# Editing a nanobody against a DUF3841 protein

A tyrosine on one of the target's helices offered a binder both an aromatic ring to lean on and a hydroxyl for hydrogen bonding. The target was a DUF3841 domain-containing protein from Spartinivicinus, and the binder was a 112-residue nanobody.

Target sequence: MKLWTFQHTKVAEHLEYNNIYYADPKHVDDNWLIAYRWMSERMQERNINIQNSTPIWLWAYQPTFSILYDLLSEHEFSQGICLIEVDVPGEQAIFSCYDQWNTFLYFCLEHKKIPIIDNKYRKMFTSFHDLTHNGIQVTLPYLKREWVSQVKDLTHYIRSNDWCENNSLISFETNV

Starting nanobody: EVQLVESGGGLVQAGGSLRLSCVASGITLRNLPMAWYRQPPGNERDWVATIQPFGTYYADSVKGRFTVSRDNAKNTLYLQMNSLEPEDTATYYCWDQYNKIWGQGTLVTVSS

Modelled complex:
């Protein structure tokens, strides 16, 4: 299946020379690690080996330039940003409800612990079937070089505002 | 150099309102995940509200009373606090999640 992720350009560079990329927990806000660990446990329950890394977050649909403008900060552009298209085995991907994930995440942030009873939150993995692609998020345990089909460096779009109204898909075939 | 400067704190009676401001310099706030935290006297720093590109999130204790917003033209984050209670007494901090930078804080005191 095809999935899309915005990543630091260093991730794409890493995959040119290495077969696998694992997200580093040190790059996650310490306040979010409780919730991220809970997601990793749900992945392990589904026979997805995530080891000591954190989930990689992806879109189930190809993003537009307007989404790029509305989602990414100047901080992310200043560090270098690319769009990576991957073609992955379906068994490696977990789909979930974006809104229910954020409800869980901010519960963990406020209370500094996971809920004692989490069964209503586990519905995030089944409640997404009636959602449009905008309400759906995807997690992977890592990126493999063999899964990467296309990479587009987006760093040069920093400070251009002419793309903020562009609902066209981000194309991989040209840099124009 | 990145700096966050909070203002708008003070003494207010219960039921009153205040608007806190956090002016950023050295960074652009547009689409930057930003949060408000508060530290009650003698307690740890607690999360209050977060603003992200497509969503705002609130602690249960402040839902319906507090509103986080930003003005990109002024590079300023706001916290509108309504129906204030004595339990809201704290030093309020803005937080830049990506750069991991705290402001210096602004004191809010709610009297009964």
């Amino acid at each position: 299946m095809k999935l899309w992720t915005f990543q630091h350009t260093k991730v794409a560079e890493h995959l040119e020379y290495n077969n696998i990329y694992y997200a580093d927990p040190k790059h996650v806000d310490d306040n979010w690690l409780i919730a991220y660990r809970w997601m990793s446990e749900r992945m392990q329950e589904r026979n997805i080996n995530i080891q000591n890394s954190t989930p990689i977050w992806l879109w189930a649909y190809q993003p537009t330039f307007s989404i790029l403008y509305d989602l990414l900060s100047e901080h992310e552009f200043s560090q270098g940003i690319c769009l990576i298209e991957v073609d992955v085995p379906g068994e490696q991907a977990i789909f979930s409800c974006y809104d229910q994930w954020n409800t869980f995440l901010y519960f963990c942030l406020e209370h500094k612990k996971i809920p004692i009873i989490d069964n209503k939150y586990r519905k995030m993995f089944t409640s997404f079937h009636d959602l449009t692609h905008n309400g759906i998020q995807v997690t992977l345990p890592y990126l493999k070089r063999e899964w990467v089909s296309q990479v587009k460096d987006l760093t040069h779009y920093i400070r251009s505002n002419d793309w903020c109204e562009n609902n066209s898909l981000i194309s991989f075939e040209t840099n124009v | 150099e990145v700096q966050l400067v909070e203002s708008g704190g003070g003494l207010v009676q219960a039921g009153g309102s205040l608007r806190l401001s956090c002016v950023a310099s050295g960074i652009t706030l547009r689409n930057l995940p930003m949060a408000w935290y508060r530290q009650p006297p003698g307690n740890e720093r607690d999360w209050v509200a977060t603003i992200q590109p497509f969503g705002t999130y609130y602690a249960d204790s402040v839902k319906g009373r507090f509103t986080v917003s930003r003005d990109n033209a002024k590079n300023t984050l706001y916290l509108q606090m309504n129906s204030l209670e004595p339990e809201d007494t704290a030093t309020y901090y803005c937080w830049d999640q990506y750069n991991k930078i705290w402001g210096q804080g602004t004191l809010v005191t709610v009297s009964s």

Numbering runs sequentially along each chain. Every structure and effect described here was predicted by computer rather than measured.

That tyrosine, target Y106, initially met binder W47, T50, Q52 and Y57. The binder's CDR1 loop followed target Y69 through E74, while CDR3 reached target D29, W32, H75 and E76. Each trial edited the baseline, meaning the best design so far.

## Trial 1: T28S/N31G

The predicted call on T28S/N31G was sharply reduced binding. Binder T28 had rested against target E74, and binder N31 had hydrogen-bonded to the backbone of target Y69, D70 and L72. Glycine lacks asparagine's side-chain amide, but the variant could not be placed reliably, so the cause stayed uncertain. Both edits were dropped.

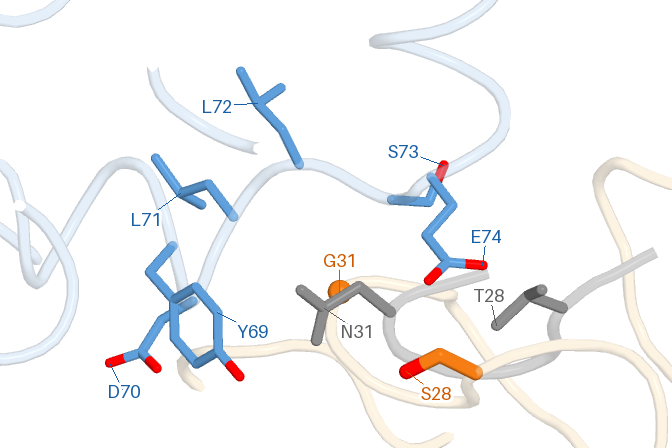
T28S/N31G is shown beside target Y69 through E74, with old side chains gray, new ones orange and target residues blue. Only one of the repeated predictions is pictured each time, with dashes for its possible hydrogen bonds; some don't hold up in repeat predictions, and the text doesn't count them.

## Trial 2: T28S/Y98E

With T28S/Y98E, the binder's predicted hold tightened. S28 still lay against target E74. In CDR3, E98 kept the tyrosine's contact with target H75 but hydrogen-bonded to target S73 instead of E76. The new bond may have offset the like charge of nearby E76, though neither edit was tested alone. Both entered the baseline.

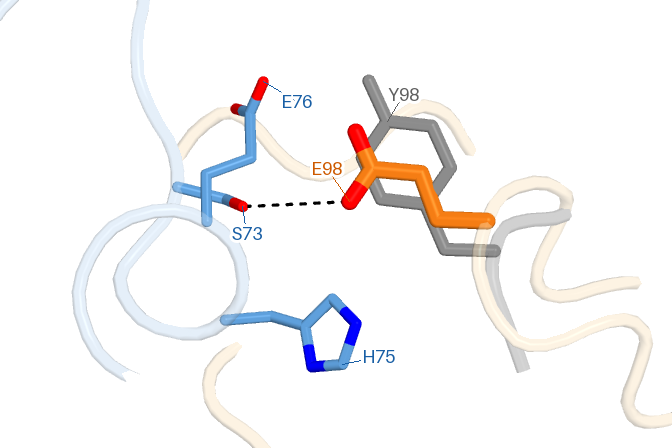
Y98E is shown with target S73, H75 and E76.

## Trial 3: N31G

The N31G variant, set against the baseline, was predicted to bind about equally well. Glycine lost the bonds to the target backbone and only grazed target D70, L71 and S73. New bonds elsewhere, including binder Y57 to target D99, may have compensated. This variant differed from the first trial's only by Y98E, suggesting that tolerance of glycine depended on context. It was not kept.

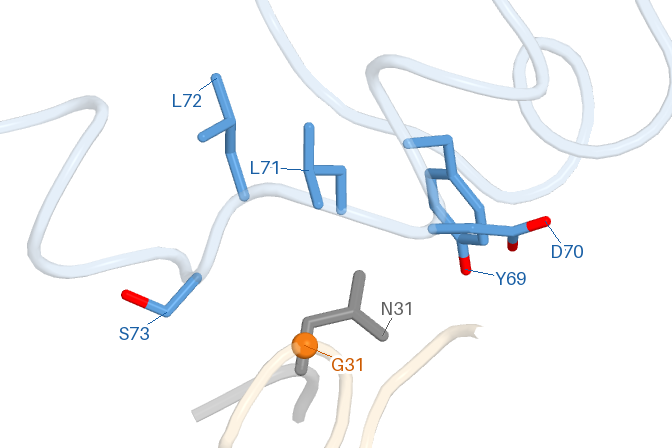
N31G is shown with target Y69 through S73.

## Trial 4: L32A/W95F

As modelled, L32A/W95F was a non-event for binding. The shorter A32 retained little of leucine's contact with target S73, and F95 lost tryptophan's faint touch on target D29. Binder K100 gained a salt bridge to D29 while binder E44 and D46 lost theirs to target K112, possibly an even trade. The baseline stood.

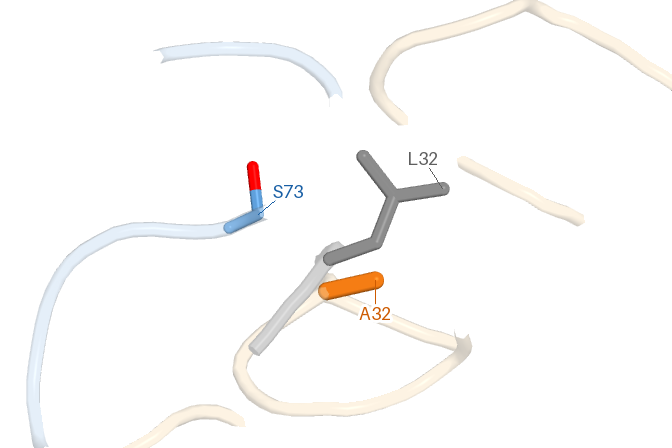
L32A is shown with target S73.

## Trial 5: S28Y/R30I

For S28Y/R30I, the prediction was much weaker binding. Binder S28 had touched target E74, while R30 had lain against target Y69 and bonded to its backbone. No trustworthy arrangement emerged for the variant. A bulky ring and a branched, nonpolar side chain may together have fitted this polar stretch poorly. Neither was retained.

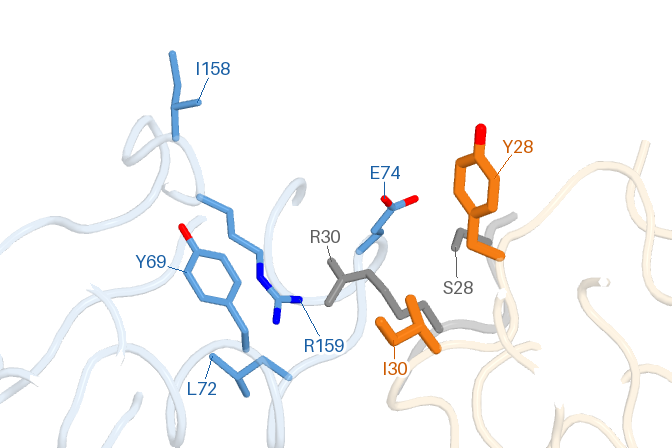
S28Y/R30I is shown with target Y69, L72, E74, I158 and R159.

## Trial 6: R30K

With R30K, the computed hold was essentially unchanged. Lysine reproduced both the packing and the backbone bond at target Y69, suggesting that one long, flexible, positive side chain could replace another. The baseline kept arginine.

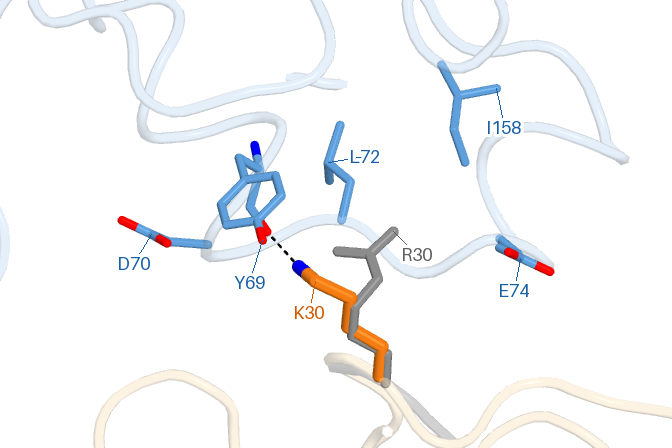
R30K is shown with target Y69, D70, L72, E74 and I158.

## Trial 7: N99R

The N99R variant was a roughly equivalent binder in the prediction. Arginine turned a glancing CDR3 contact with target H75 into packing and a hydrogen bond. However, the salt bridges to target K112 disappeared, perhaps cancelling that local gain. The edit was left out.

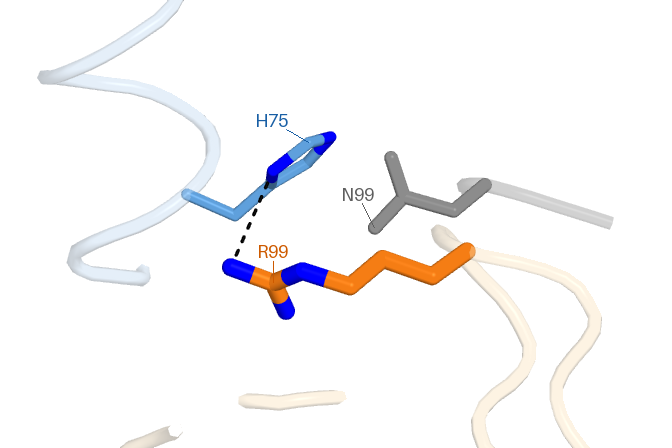
N99R is shown with target H75.

## Trial 8: P33I

P33I read as a gain for predicted binding. This CDR1 proline had no consistent target partner, whereas isoleucine reached target W32. A branched hydrocarbon suits tryptophan's broad ring, which plausibly explained the improvement, along with a new bond from binder Q52 to target N102. P33I joined the baseline.

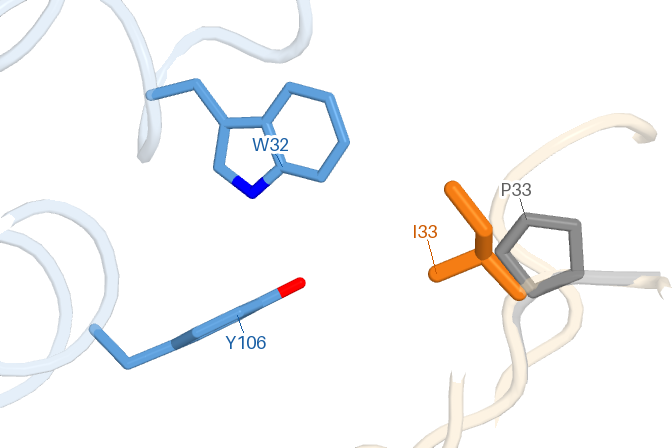
P33I is shown with target W32 and Y106.

## Trial 9: N31T/Y57H

The computed verdict on N31T/Y57H was greatly reduced binding. T31 bonded to the backbone of target L72 and S73 rather than Y69 and L72, and lost asparagine's packing. In CDR2, H57 stayed against target N102 and Y106 but let go of target D99 and T103. Binder I33 also left target W32, hinting that CDR1 had shifted. The edits' effects could not be separated, and both were discarded.

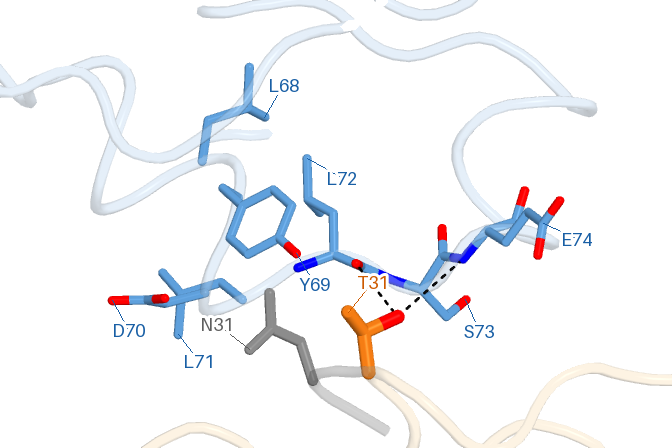
N31T is shown with target L68 through E74.

## Trial 10: Y57G/N99V

With Y57G/N99V, the modelled grip strengthened. G57 gave up tyrosine's contacts with target D99, N102 and T103 and only brushed Y106. Binder V99 packed against target H75, where asparagine had by then formed a hydrogen bond. Framework R45 and D46 regained links to target K112. Removing the ring may have let the binder settle differently, or valine may have suited H75 better. Both edits were carried forward.

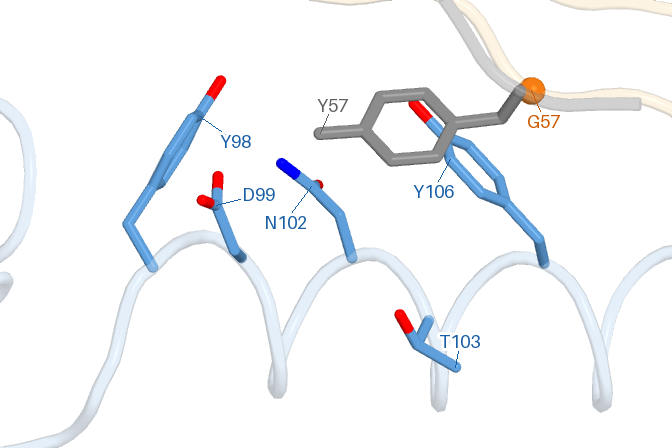
Y57G is shown with target Y98, D99, N102, T103 and Y106.

## Trial 11: R30Y

Against the baseline, the R30Y variant was a weaker predicted binder. Tyrosine kept the backbone bond to target Y69 but stopped packing there, meeting target E74 and R159 instead. Binder F54 and V99 lost contact with target I67 and H75, respectively. A rigid ring perhaps followed this surface less well than arginine or lysine. R30 stayed.

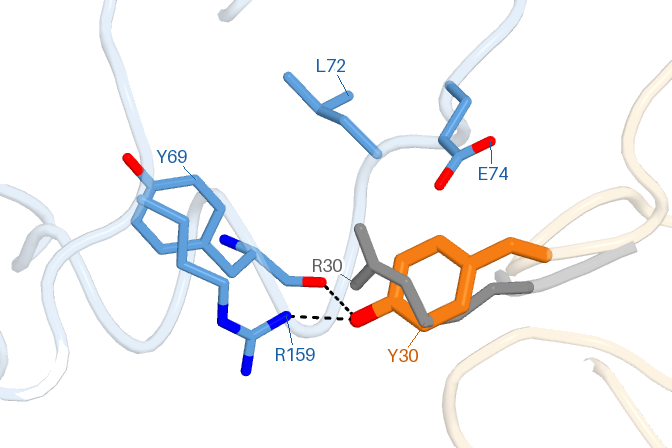
R30Y is shown with target Y69, L72, E74 and R159.

## Trial 12: G57R/K100N

G57R/K100N amounted to a large loss for predicted binding. Binder G57 had sat near target Y106, and K100 in CDR3 had bonded to the backbone of target K26 and V28. Arginine might have crowded the helix, or asparagine fallen short of that backbone, but there was no dependable structure to check. The baseline was retained.

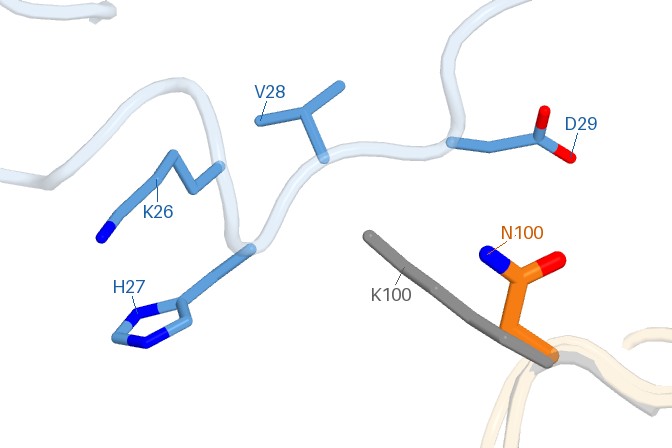
K100N is overlaid on the earlier design's pose, beside target K26 through D29.

## Trial 13: N31P/K100N

For N31P/K100N, the predicted call was far poorer binding. Both original residues had bonded to target backbone, binder N31 at Y69 and L72, and binder K100 at K26 and V28. Proline cannot donate a hydrogen bond and restricts loop shape. Still, the variant's placement was uncertain, and the recurring K100N was equally suspect. Neither edit was kept.

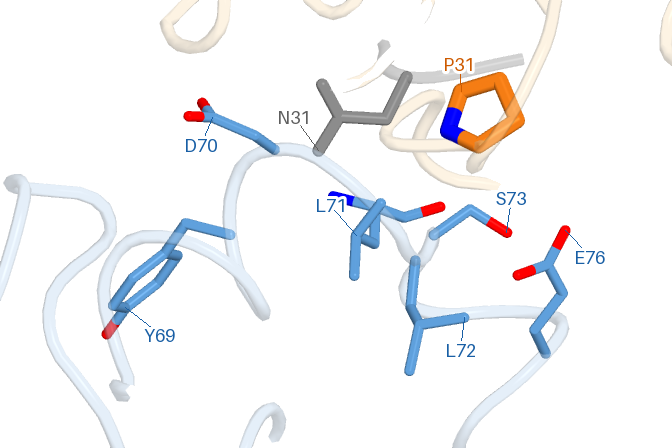
N31P is shown with target Y69 through S73 and E76.

## Trial 14: S28I/L32T

With S28I/L32T, the expected hold stayed about the same. I28 lay against target E74, as serine and threonine had. T32 only skimmed target S73, but binder E98 regained its bond there, possibly making up the difference. The baseline did not change.

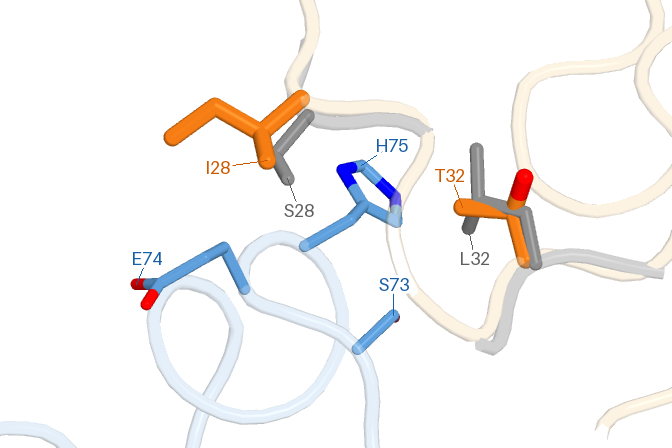
S28I/L32T is shown with target S73, E74 and H75.

## Trial 15: Q52D/W95N

The Q52D/W95N variant was computed to be a far weaker binder. Binder Q52 had hydrogen-bonded to target N102 and Y106, while W95 had bonded to and leaned on target D29. The shorter replacements may not have spanned those gaps, although no credible complex was available to confirm this. Both were dropped.

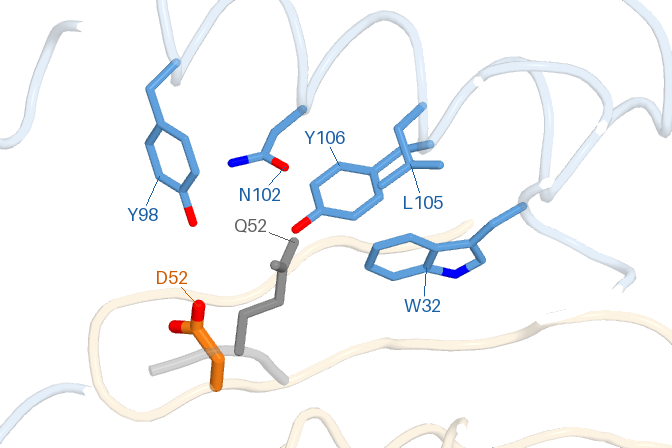
Q52D is overlaid on the earlier design's pose, beside target W32, Y98, N102, L105 and Y106.

## Trial 16: P53M

As modelled, P53M was a heavy loss for binding. Methionine kept proline's contact with target L71 and added target D70, which binder F54 lost. These contacts did not explain so large a drop. Proline's rigidity may have been shaping CDR2. The edit was not kept.

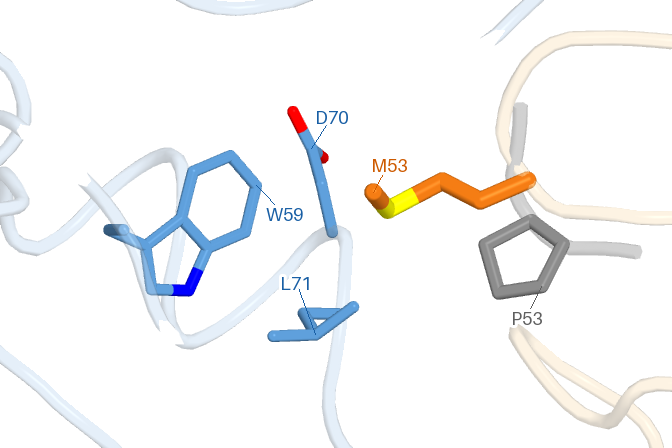
P53M is shown with target W59, D70 and L71.

## The design with T28S/P33I/Y57G/Y98E/N99V

The baseline from trial 10 was the best overall, with far stronger predicted binding than the start and a confidently modelled interface.

Final nanobody: EVQLVESGGGLVQAGGSLRLSCVASGISLRNLIMAWYRQPPGNERDWVATIQPFGTGYADSVKGRFTVSRDNAKNTLYLQMNSLEPEDTATYYCWDQEVKIWGQGTLVTVSS

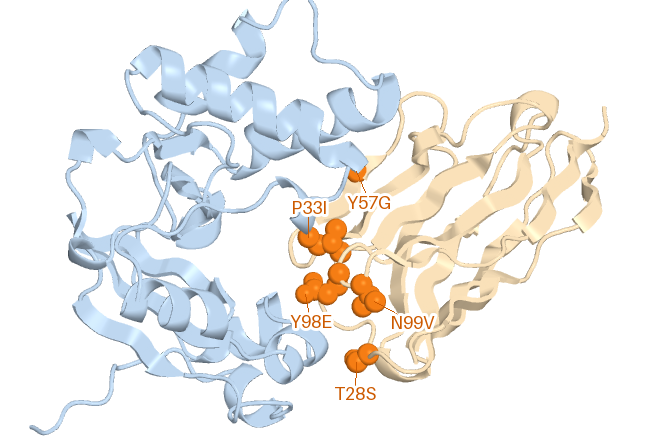
The whole complex is shown with the target pale blue, the binder pale orange and the changed side chains as orange spheres.

## What this target wants from a binder

In CDR1, the predictions favored a flexible, positive residue at binder position 30 against target Y69, and isoleucine at 33 against target W32. Asparagine was the safest choice at 31, bonding to the target backbone, although glycine was tolerated once.

In CDR2, they favored keeping Q52 at target N102 and Y106, and P53 and F54 at target L71. Framework W47 against target Y106, and acidic E44 and D46 near target K112, also formed part of the interface but were never edited.

In CDR3, the favored design placed W95 at target D29, K100 at the neighboring backbone, and E98 and V99 against target H75. E98 was favored together with S28, and V99 with G57.

The predictions argued against tyrosine at binder position 30 and methionine at 53. They also disfavored S28Y/R30I, N31T/Y57H, Q52D/W95N, both pairs containing K100N, and T28S/N31G without E98, though those warnings apply to the combinations.